Antibody recognition of a fungal glycogen-binding domain protein

The target is an AMP-activated protein kinase glycogen-binding domain-containing protein from Neocallimastigaceae, possibly one domain of it: MTKQQNKNLQPVLFRWKFGGKKVFLTGTFDNWQVSVPMMLDPEAPEEHIATLYLDRSKTHEFKFIVDGTWRLSADFETCDDHSGNFNNVLYPLPPQLLQHRFSHSKMNYAIPNRR

The starting binder is an antibody Fv, with each chain numbered sequentially: VH: EVQLQESGPSLVKPSQTLSLTCSVTGDSITSSLWSWIRKFPGNKLEYMGYINYLGRTYYHPSLKSRISITRDTSKNQYYLQLNSVTTEDTATYYCASGALTVWGAGTTVTVSS VL: DIVLTQSPATLSVTPGDSVSLSCRASQSVSGDLHWYQQKSHESPRLLIKYATTSVSGIPSRFSGSGSGTDFTLSINSVETEDFGMYFCQQLYTRLSTFGGGTKLEIK

Co-folded model of the target and the binder:
């Protein structure tokens, strides 16, 4: 199980800090199946978090579902989906940041800006 | 926790380059988006652009030929350059976090001979 | 650019009045419309996020409504500390835009 590794897989912390009771994360990484529940952060009880291991050599597009409503986070860039909508986006890391270990204290956080 | 502070000249002559620094404390600038906004006399706000966590930038189209946003990760600072200024660039300049939830105090820049 | 048109430009009221400030977007921004207050010599302060969501520490007399293109900030029973500039802002597109602002002033 642990022998199957992708060196580009890195932990990415997603944070939704804009309210709601039931928050999901969905995107290219779950084929838009709305399959990633976000949990309340015990250290910030009004904020929802999820950590995903993502291939950071690829572009990832995503959205949040907050109490059944699809929303963009203001904490992430957006991109045009070419059908009249916008998604949040994480762009690929440059190769030098993909090499070697990525320590937890130097994790590439998706939402580093704390309220 | 996160704090932003602008610094730079308060007076710039027409046709020169306006250069401002934003110093960030309480967070790493490689971990977020960082913006420049200005407020003109008459209380109009303009979003000028941002630099992302990879150092890539996006600019307001009206400024694209004159603006540059850069950063120095070792100093935890990011910068605004605005070339070829005119009196119409007189404004209060703010740096702000990407979600615009944390703003610097602002610095007023007057462009005049 | 998504243009946000705020009206009225100036709103003169007596403390205790209830008021509504309008923001209209040139195209849909869904619910990614946010309201700021700015008093003299201060940085903007976020009042309402995502059109309707309250911000911690903001008095309950501030509320927001609307979606798509038409949005309203309501202030129930204006207090003397509420006078100043109010801006709407969208974060739906890559480059944010602001409305032209409404000045709330004492009558």
């Amino acid at each position: 199980m642990t022998k199957q590794q992708n060196k580009n897989l890195q932990p990415v912390l997603f944070r939704w800090k804009f309210g709601g009771k039931k928050v999901f994360l969905t995107g290219t990484f779950d084929n838009w199946q709305v399959s990633v529940p976000m949990m309340l952060d015990p250290e910030a009880p009004e904020e929802h978090i999820a950590t995903l291991y993502l291939d950071r050599s690829k572009t990832h597009e995503f959205k949040f579902i907050v109490d059944g409503t699809w929303r963009l986070s203001a904490d992430f860039e957006t991109c045009d989906d070419h059908s009249g909508n916008f998604n949040n986006v994480l762009y690929p890391l440059p190769p030098q940041l993909l090499q070697h270990r990525f320590s937890h204290s130097k994790m590439n956080y998706a939402i580093p800006n704390r309220r | 926790e996160v704090q932003l502070q602008e610094s730079g000249p308060s007076l710039v002559k027409p046709s020169q380059t306006l250069s401002l620094t934003c110093s960030v404390t309480g967070d790493s600038i490689t971990s977020s988006l960082w913006s420049w906004i200005r407020k003109f006399p008459g209380n109009k706000l303009e979003y000028m652009g941002y630099i992302n966590y990879l150092g890539r930038t996006y600019y307001h189209p009206s400024l694209k030929s004159r603006i540059s946003i850069t950063r120095d990760t070792s100093k935890n600072q990011y910068y605004l350059q605005l070339n070829s200024v005119t009196t119409e660039d007189t404004a209060t300049y703010y740096c702000a976090s990407g979600a615009l939830t944390v703003w610097g105090a602002g610095t007023t820049v007057t462009v005049s001979s | 650019d998504i243009v946000l048109t705020q009206s009225p430009a100036t709103l003169s009221v007596t403390p205790g009045d209830s008021v509504s400030l309008s923001c209209r977007a040139s195209q849909s921004v869904s619910g990614d419309l946010h309201w700021y207050q700015q008093k003299s010599h201060e940085s903007p302060r976020l009042l309402i996020k995502y059109a309707t969501t309250s911000v911690s520490g903001i008095p309950s007399r501030f509320s927001g409504s609307g979606s798509g293109t038409d949005f309203t900030l309501s202030i129930n029973s204006v207090e003397t500390e509420d006078f100043g500039m109010y801006f709407c802002q969208q974060l739906y597109t890559r480059l944010s835009t602001f409305g032209g602002g409404t000045k709330l002033e004492i009558k």

Every structure and every effect on binding described here comes from computation, not experiment.

In the first trial, heavy-chain S31N with light-chain Y92Q renders the binder far more potent in prediction. The glutamine keeps the tyrosine's packing against target L72 and F86 and adds a backbone hydrogen bond to target T78, while light-chain D32 gains one to the backbone of target L72. The asparagine only brushes the target around I111. The new hydrogen bonds may explain the gain, though neither mutation is tested alone. This pair becomes the baseline.

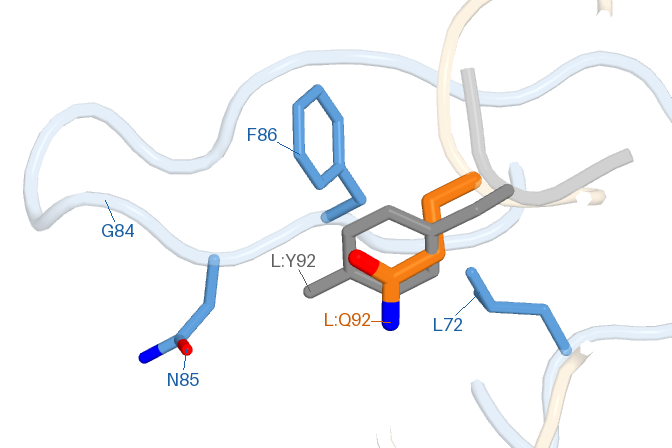
Light-chain Y92Q beside target L72 and F86, with the old side chain gray, the new one orange and target residues blue. The close-ups each come from a single predicted structure, whose polar contacts are dashed; the description keeps to bonds found in a majority of the models.

The combination of heavy-chain R56N with light-chain S30T, D32G and R94W is a large predicted loss for binding. The variant cannot be placed reliably on the target. In the baseline, light-chain D32 holds target L72, and light-chain R94 forms a salt bridge with target E77 and hydrogen bonds with T78 and Y91. Glycine and tryptophan are unlikely to replace those charged side chains.

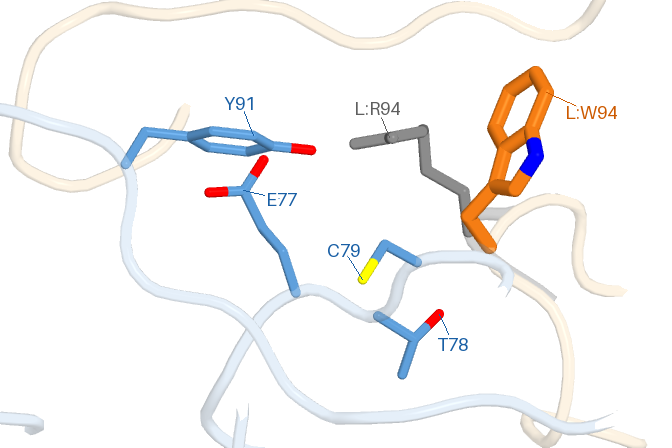
Light-chain R94W, laid onto the earlier pose, near target E77, T78 and Y91.

With heavy-chain Y53R and light-chain L91I, the modelled complex holds together much less tightly than the baseline. In CDR-H2, the tyrosine's packing on target L90 and hydrogen bond to the backbone of Y91 give way to an arginine bonded to the backbone of target D75. The isoleucine settles against target A74. These modest exchanges do not explain so large a loss.

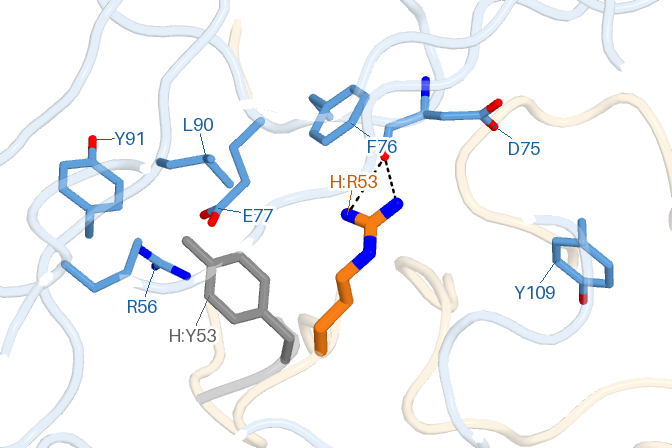
Heavy-chain Y53R among target D75, L90 and Y91.

Heavy-chain S28F and G98D together make the binder less potent in prediction. Position 28 has no lasting target contact with either side chain. In CDR-H3, where glycine only grazed target A74, the aspartate forms a salt bridge with target K17 but also lies near the like charge of D75. Attraction and repulsion may offset each other here.

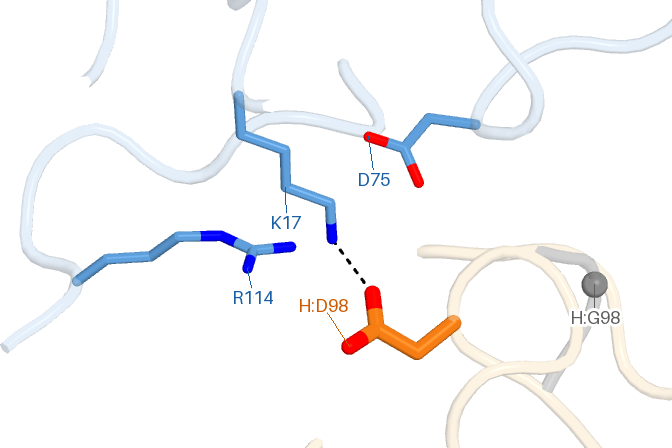
Heavy-chain G98D near target K17 and D75, with the old binder laid onto the new pose.

Pairing heavy-chain L54V with S97W amounts to a large computed loss. The valine rests on target P94, where the leucine lightly touched residues 91 to 94, and the tryptophan just reaches target K17. The contacts offer no clear cause, although a bulky ring replacing serine at the base of CDR-H3 could disturb that loop.

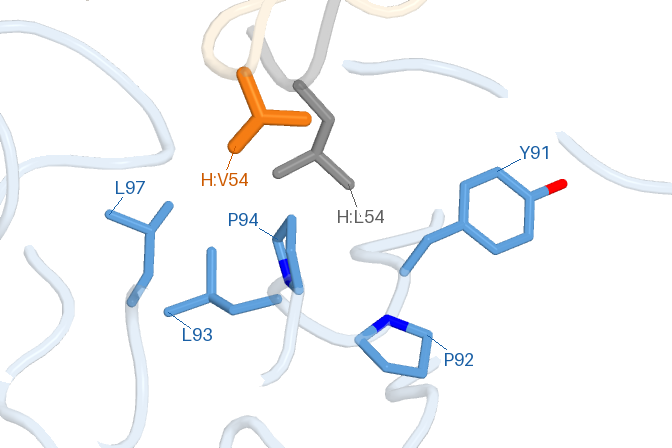
Heavy-chain L54V beside target residues Y91 to P94.

The variant carrying heavy-chain N52Y and Y53I is expected to bind less tightly than the baseline. Position 52 still packs on target E77 but no longer hydrogen bonds to it, and position 53 leaves target L90 and Y91 for Y109. Heavy-chain L33 and A99 lose their packing on target E77 and A74. New contacts, including a salt bridge from heavy-chain R56 to target E77, apparently fail to compensate.

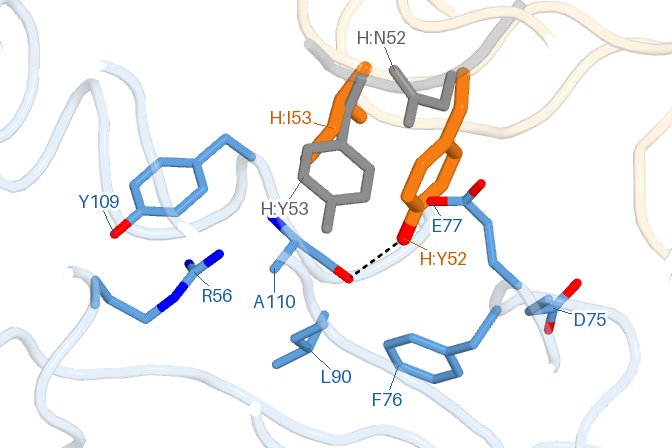
Heavy-chain N52Y and Y53I near target E77, L90 and Y109.

Heavy-chain Y53R, now with light-chain K49L, raises the binder's predicted potency. This time the arginine lies against target P112. At framework position 49, leucine packs on target F18 as lysine did, plausibly suiting the aromatic ring better because it brings no charge. The earlier loss with Y53R suggests that its companion mutation matters. Both mutations enter the baseline.

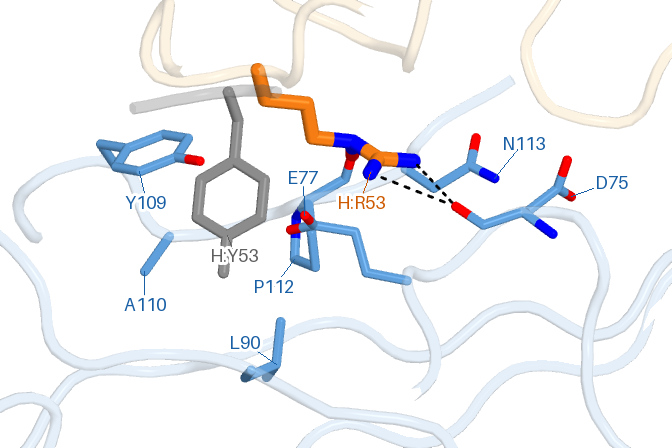
Heavy-chain Y53R near target D75 and P112.

Taken together, heavy-chain R53Y and T101P with light-chain Q92Y and T93S are a large setback for computed binding. The restored heavy-chain tyrosine regains target L90 and Y91. The restored light-chain tyrosine bonds to target N85 but gives up the backbone hydrogen bond to T78, and light-chain D32 loses hold of target L72. The serine keeps target F86, while the proline makes no lasting contact. Undoing the hydrogen bonds gained in the first trial may contribute.

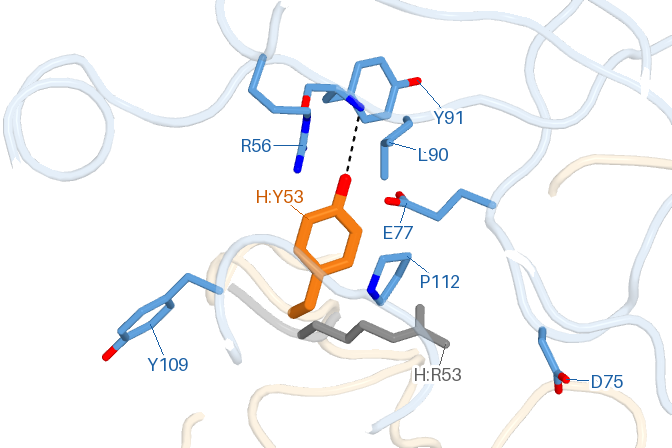
Heavy-chain R53Y among target L90, Y91 and P112.

With light-chain S30W and D32Y, the complex is predicted to be far weaker than the baseline, and no dependable binding pose emerges. The serine only skimmed target W70, but the aspartate packed on target L72 and bonded to its backbone. Two large rings in CDR-L1 may crowd this surface as well as removing that bond.

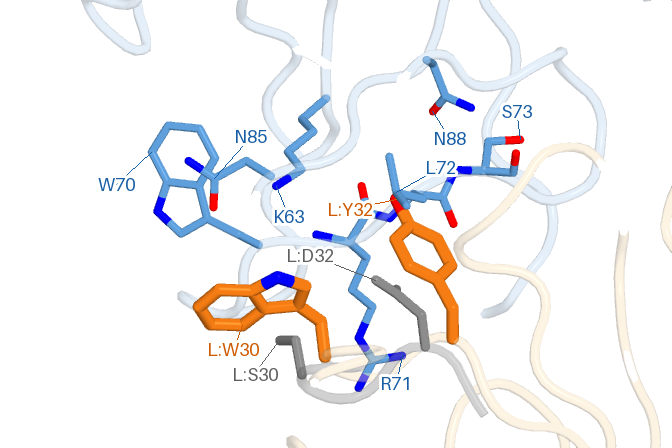
Light-chain S30W and D32Y, laid onto the earlier pose, near target W70 and L72.

Heavy-chain G98D and L100G, combined with light-chain H34F and L91I, render the binder more potent in the model. The phenylalanine reaches target A74, where histidine had no lasting contact, and the isoleucine packs on both L72 and A74 of the target. The aspartate again pairs with target K17 despite nearby D75, and position 100 stays out of contact. Heavy-chain S32 and L33 gain hydrogen bonds to target D75, heavy-chain R53 now forms a salt bridge with it, and heavy-chain D27 forms another with target R114. A few contacts lapse, including the hydrogen bond from light-chain D32.

Both G98D and L91I appeared in weaker variants, so the benefit seems to depend on the combination. All four mutations join the baseline.

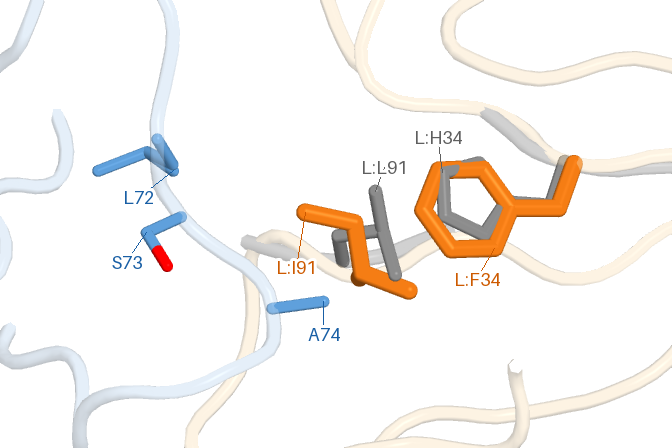
Light-chain L91I and H34F beside target L72, S73 and A74.

The pairing of heavy-chain R53L and light-chain R94K is a large predicted loss. Leucine abandons the arginine's contacts with target D75 and F76. Lysine keeps target T78 and Y91 but, despite its charge, misses the salt bridge to E77. The binder shifts, and heavy-chain D27, S32 and L33 lose their new polar contacts. The two arginines may help fix its position over these acidic residues.

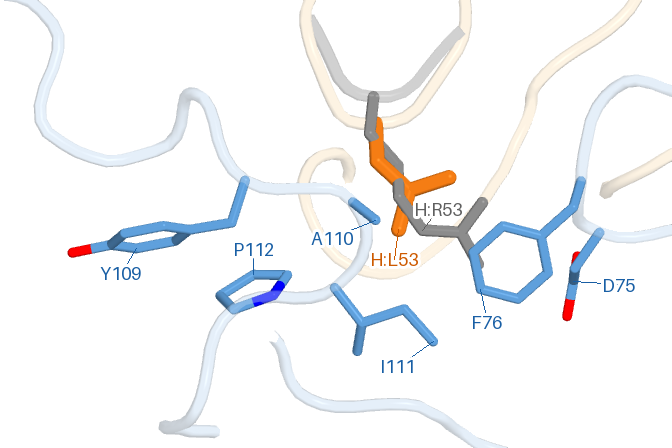
Heavy-chain R53L near target D75 and F76.

The complex bearing heavy-chain A99L and light-chain R94L is computed to be much looser than the baseline. At position 99, packing replaces a backbone-to-backbone hydrogen bond with target A74. At position 94, leucine lies against the charged target E77, with no salt bridge and no bond to T78. The pose moves again, and contacts with target F76, P112 and R114 are lost. Nonpolar bulk seems a poor substitute for these polar links.

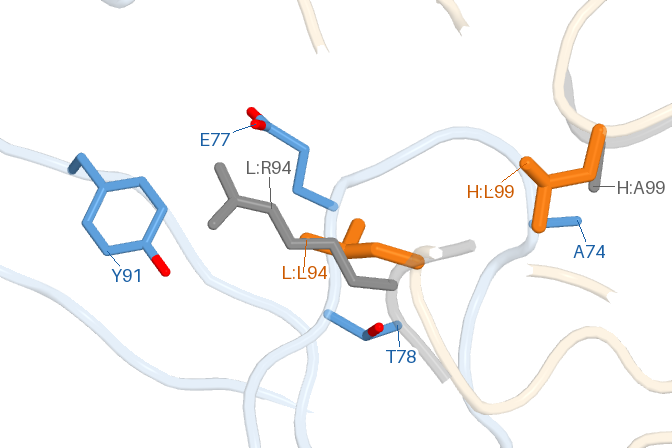
Light-chain R94L and heavy-chain A99L near target A74, E77 and T78.

Heavy-chain L54G with light-chain Y50M leaves the binder far less potent in prediction, with no trustworthy pose. Glycine removes the side chain that packed on target L93. The tyrosine, in CDR-L2, packed against target W16, F18, R71 and L72 and hydrogen bonded to the backbone of L72 and A74. Methionine has neither its ring nor its hydroxyl, making this the likelier cause.

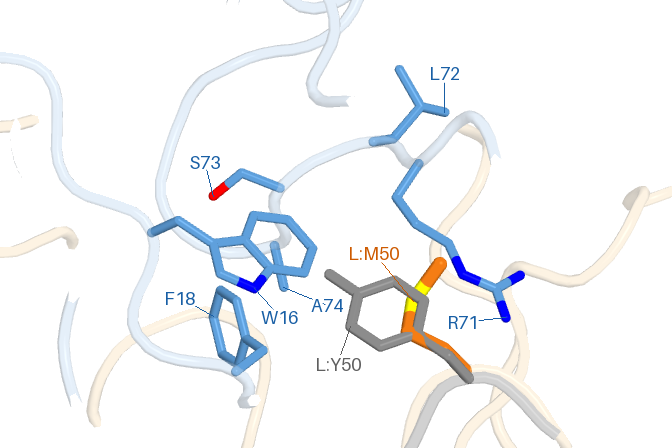
Light-chain Y50M, laid onto the earlier pose, among target W16, F18, R71 and L72.

Heavy-chain N31G together with light-chain L49I, I91L and R94H counts as a loss for modelled binding. Glycine gives up target P112, position 49 keeps target F18, and position 91 keeps target A74 but not L72. Histidine bonds to target T78 yet forms no salt bridge with E77. Light-chain D32 recovers its hydrogen bond, while heavy-chain D27 loses target R114. Several small losses probably add up.

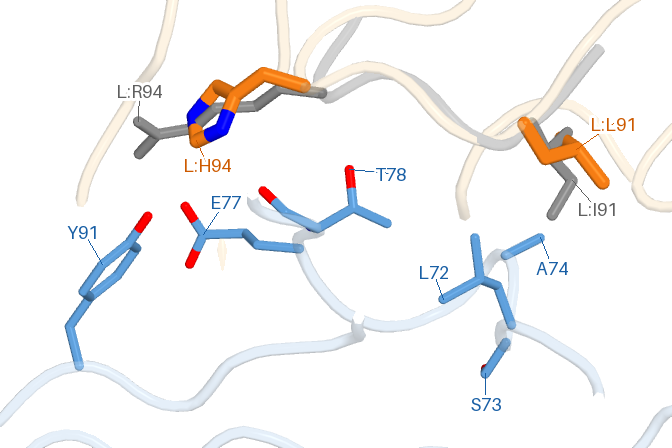
Light-chain R94H and I91L near target L72, A74, E77 and T78.

The variant with heavy-chain R56H, D98N and T101S and light-chain Y50T is expected to bind far less tightly than the baseline, and its placement is uncertain. The replaced heavy-chain residues contacted target P92, K17 and F18, respectively, and neutral asparagine cannot keep the salt bridge to K17. Threonine is probably too small to fill the tyrosine's site, though its share of the loss is not isolated.

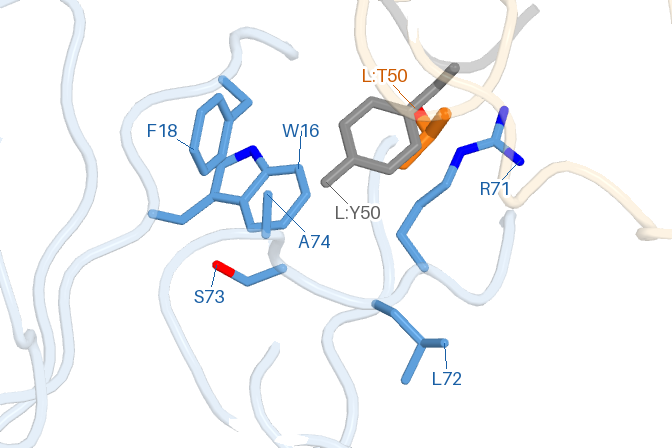
Light-chain Y50T, laid onto the earlier pose, among target W16, F18, R71 and L72.

The best design overall is therefore the baseline from the tenth trial, predicted to bind far better than the start and with a confidently modelled interface. It carries heavy-chain S31N, Y53R, G98D and L100G and light-chain H34F, K49L, L91I and Y92Q: VH: EVQLQESGPSLVKPSQTLSLTCSVTGDSITNSLWSWIRKFPGNKLEYMGYINRLGRTYYHPSLKSRISITRDTSKNQYYLQLNSVTTEDTATYYCASDAGTVWGAGTTVTVSS VL: DIVLTQSPATLSVTPGDSVSLSCRASQSVSGDLFWYQQKSHESPRLLILYATTSVSGIPSRFSGSGSGTDFTLSINSVETEDFGMYFCQQIQTRLSTFGGGTKLEIK

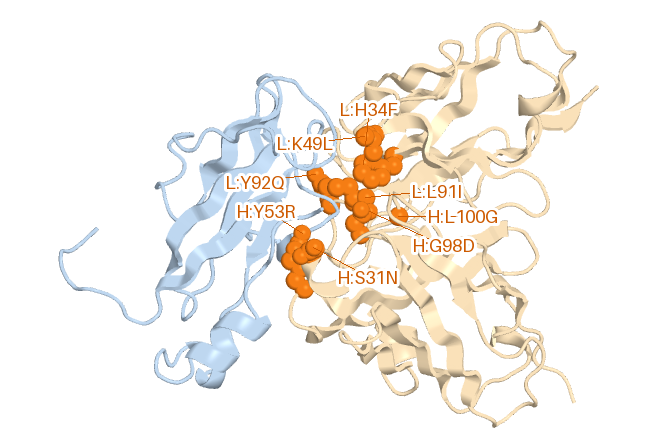
The final complex, with the target pale blue, the binder pale orange and side chains that differ from the start as orange spheres.

The predictions favor a binder that grips the target from L72 to T78 with two kinds of chemistry. Around target F18, L72 and A74 they favor close packing, with tyrosine at light-chain 50 and nonpolar side chains at light-chain 34, 49 and 91. Light-chain D32 and Q92 also cover target L72, and the latter reaches T78 and F86. For the acidic target D75 and E77 they favor arginines at heavy-chain 53 and light-chain 94, supported by hydrogen bonds from heavy-chain S32, Y50 and N52. Heavy-chain D27 and D98 meet the basic target R114 and K17, though D98 appears in an improved design only alongside changes nearby.

The predictions disfavor replacing light-chain Y50, D32 or R94, the last even with lysine, and adding bulk at light-chain 30 or heavy-chain 52, 97 or 99. Because every trial changes several residues at once, these preferences remain inferences from combinations.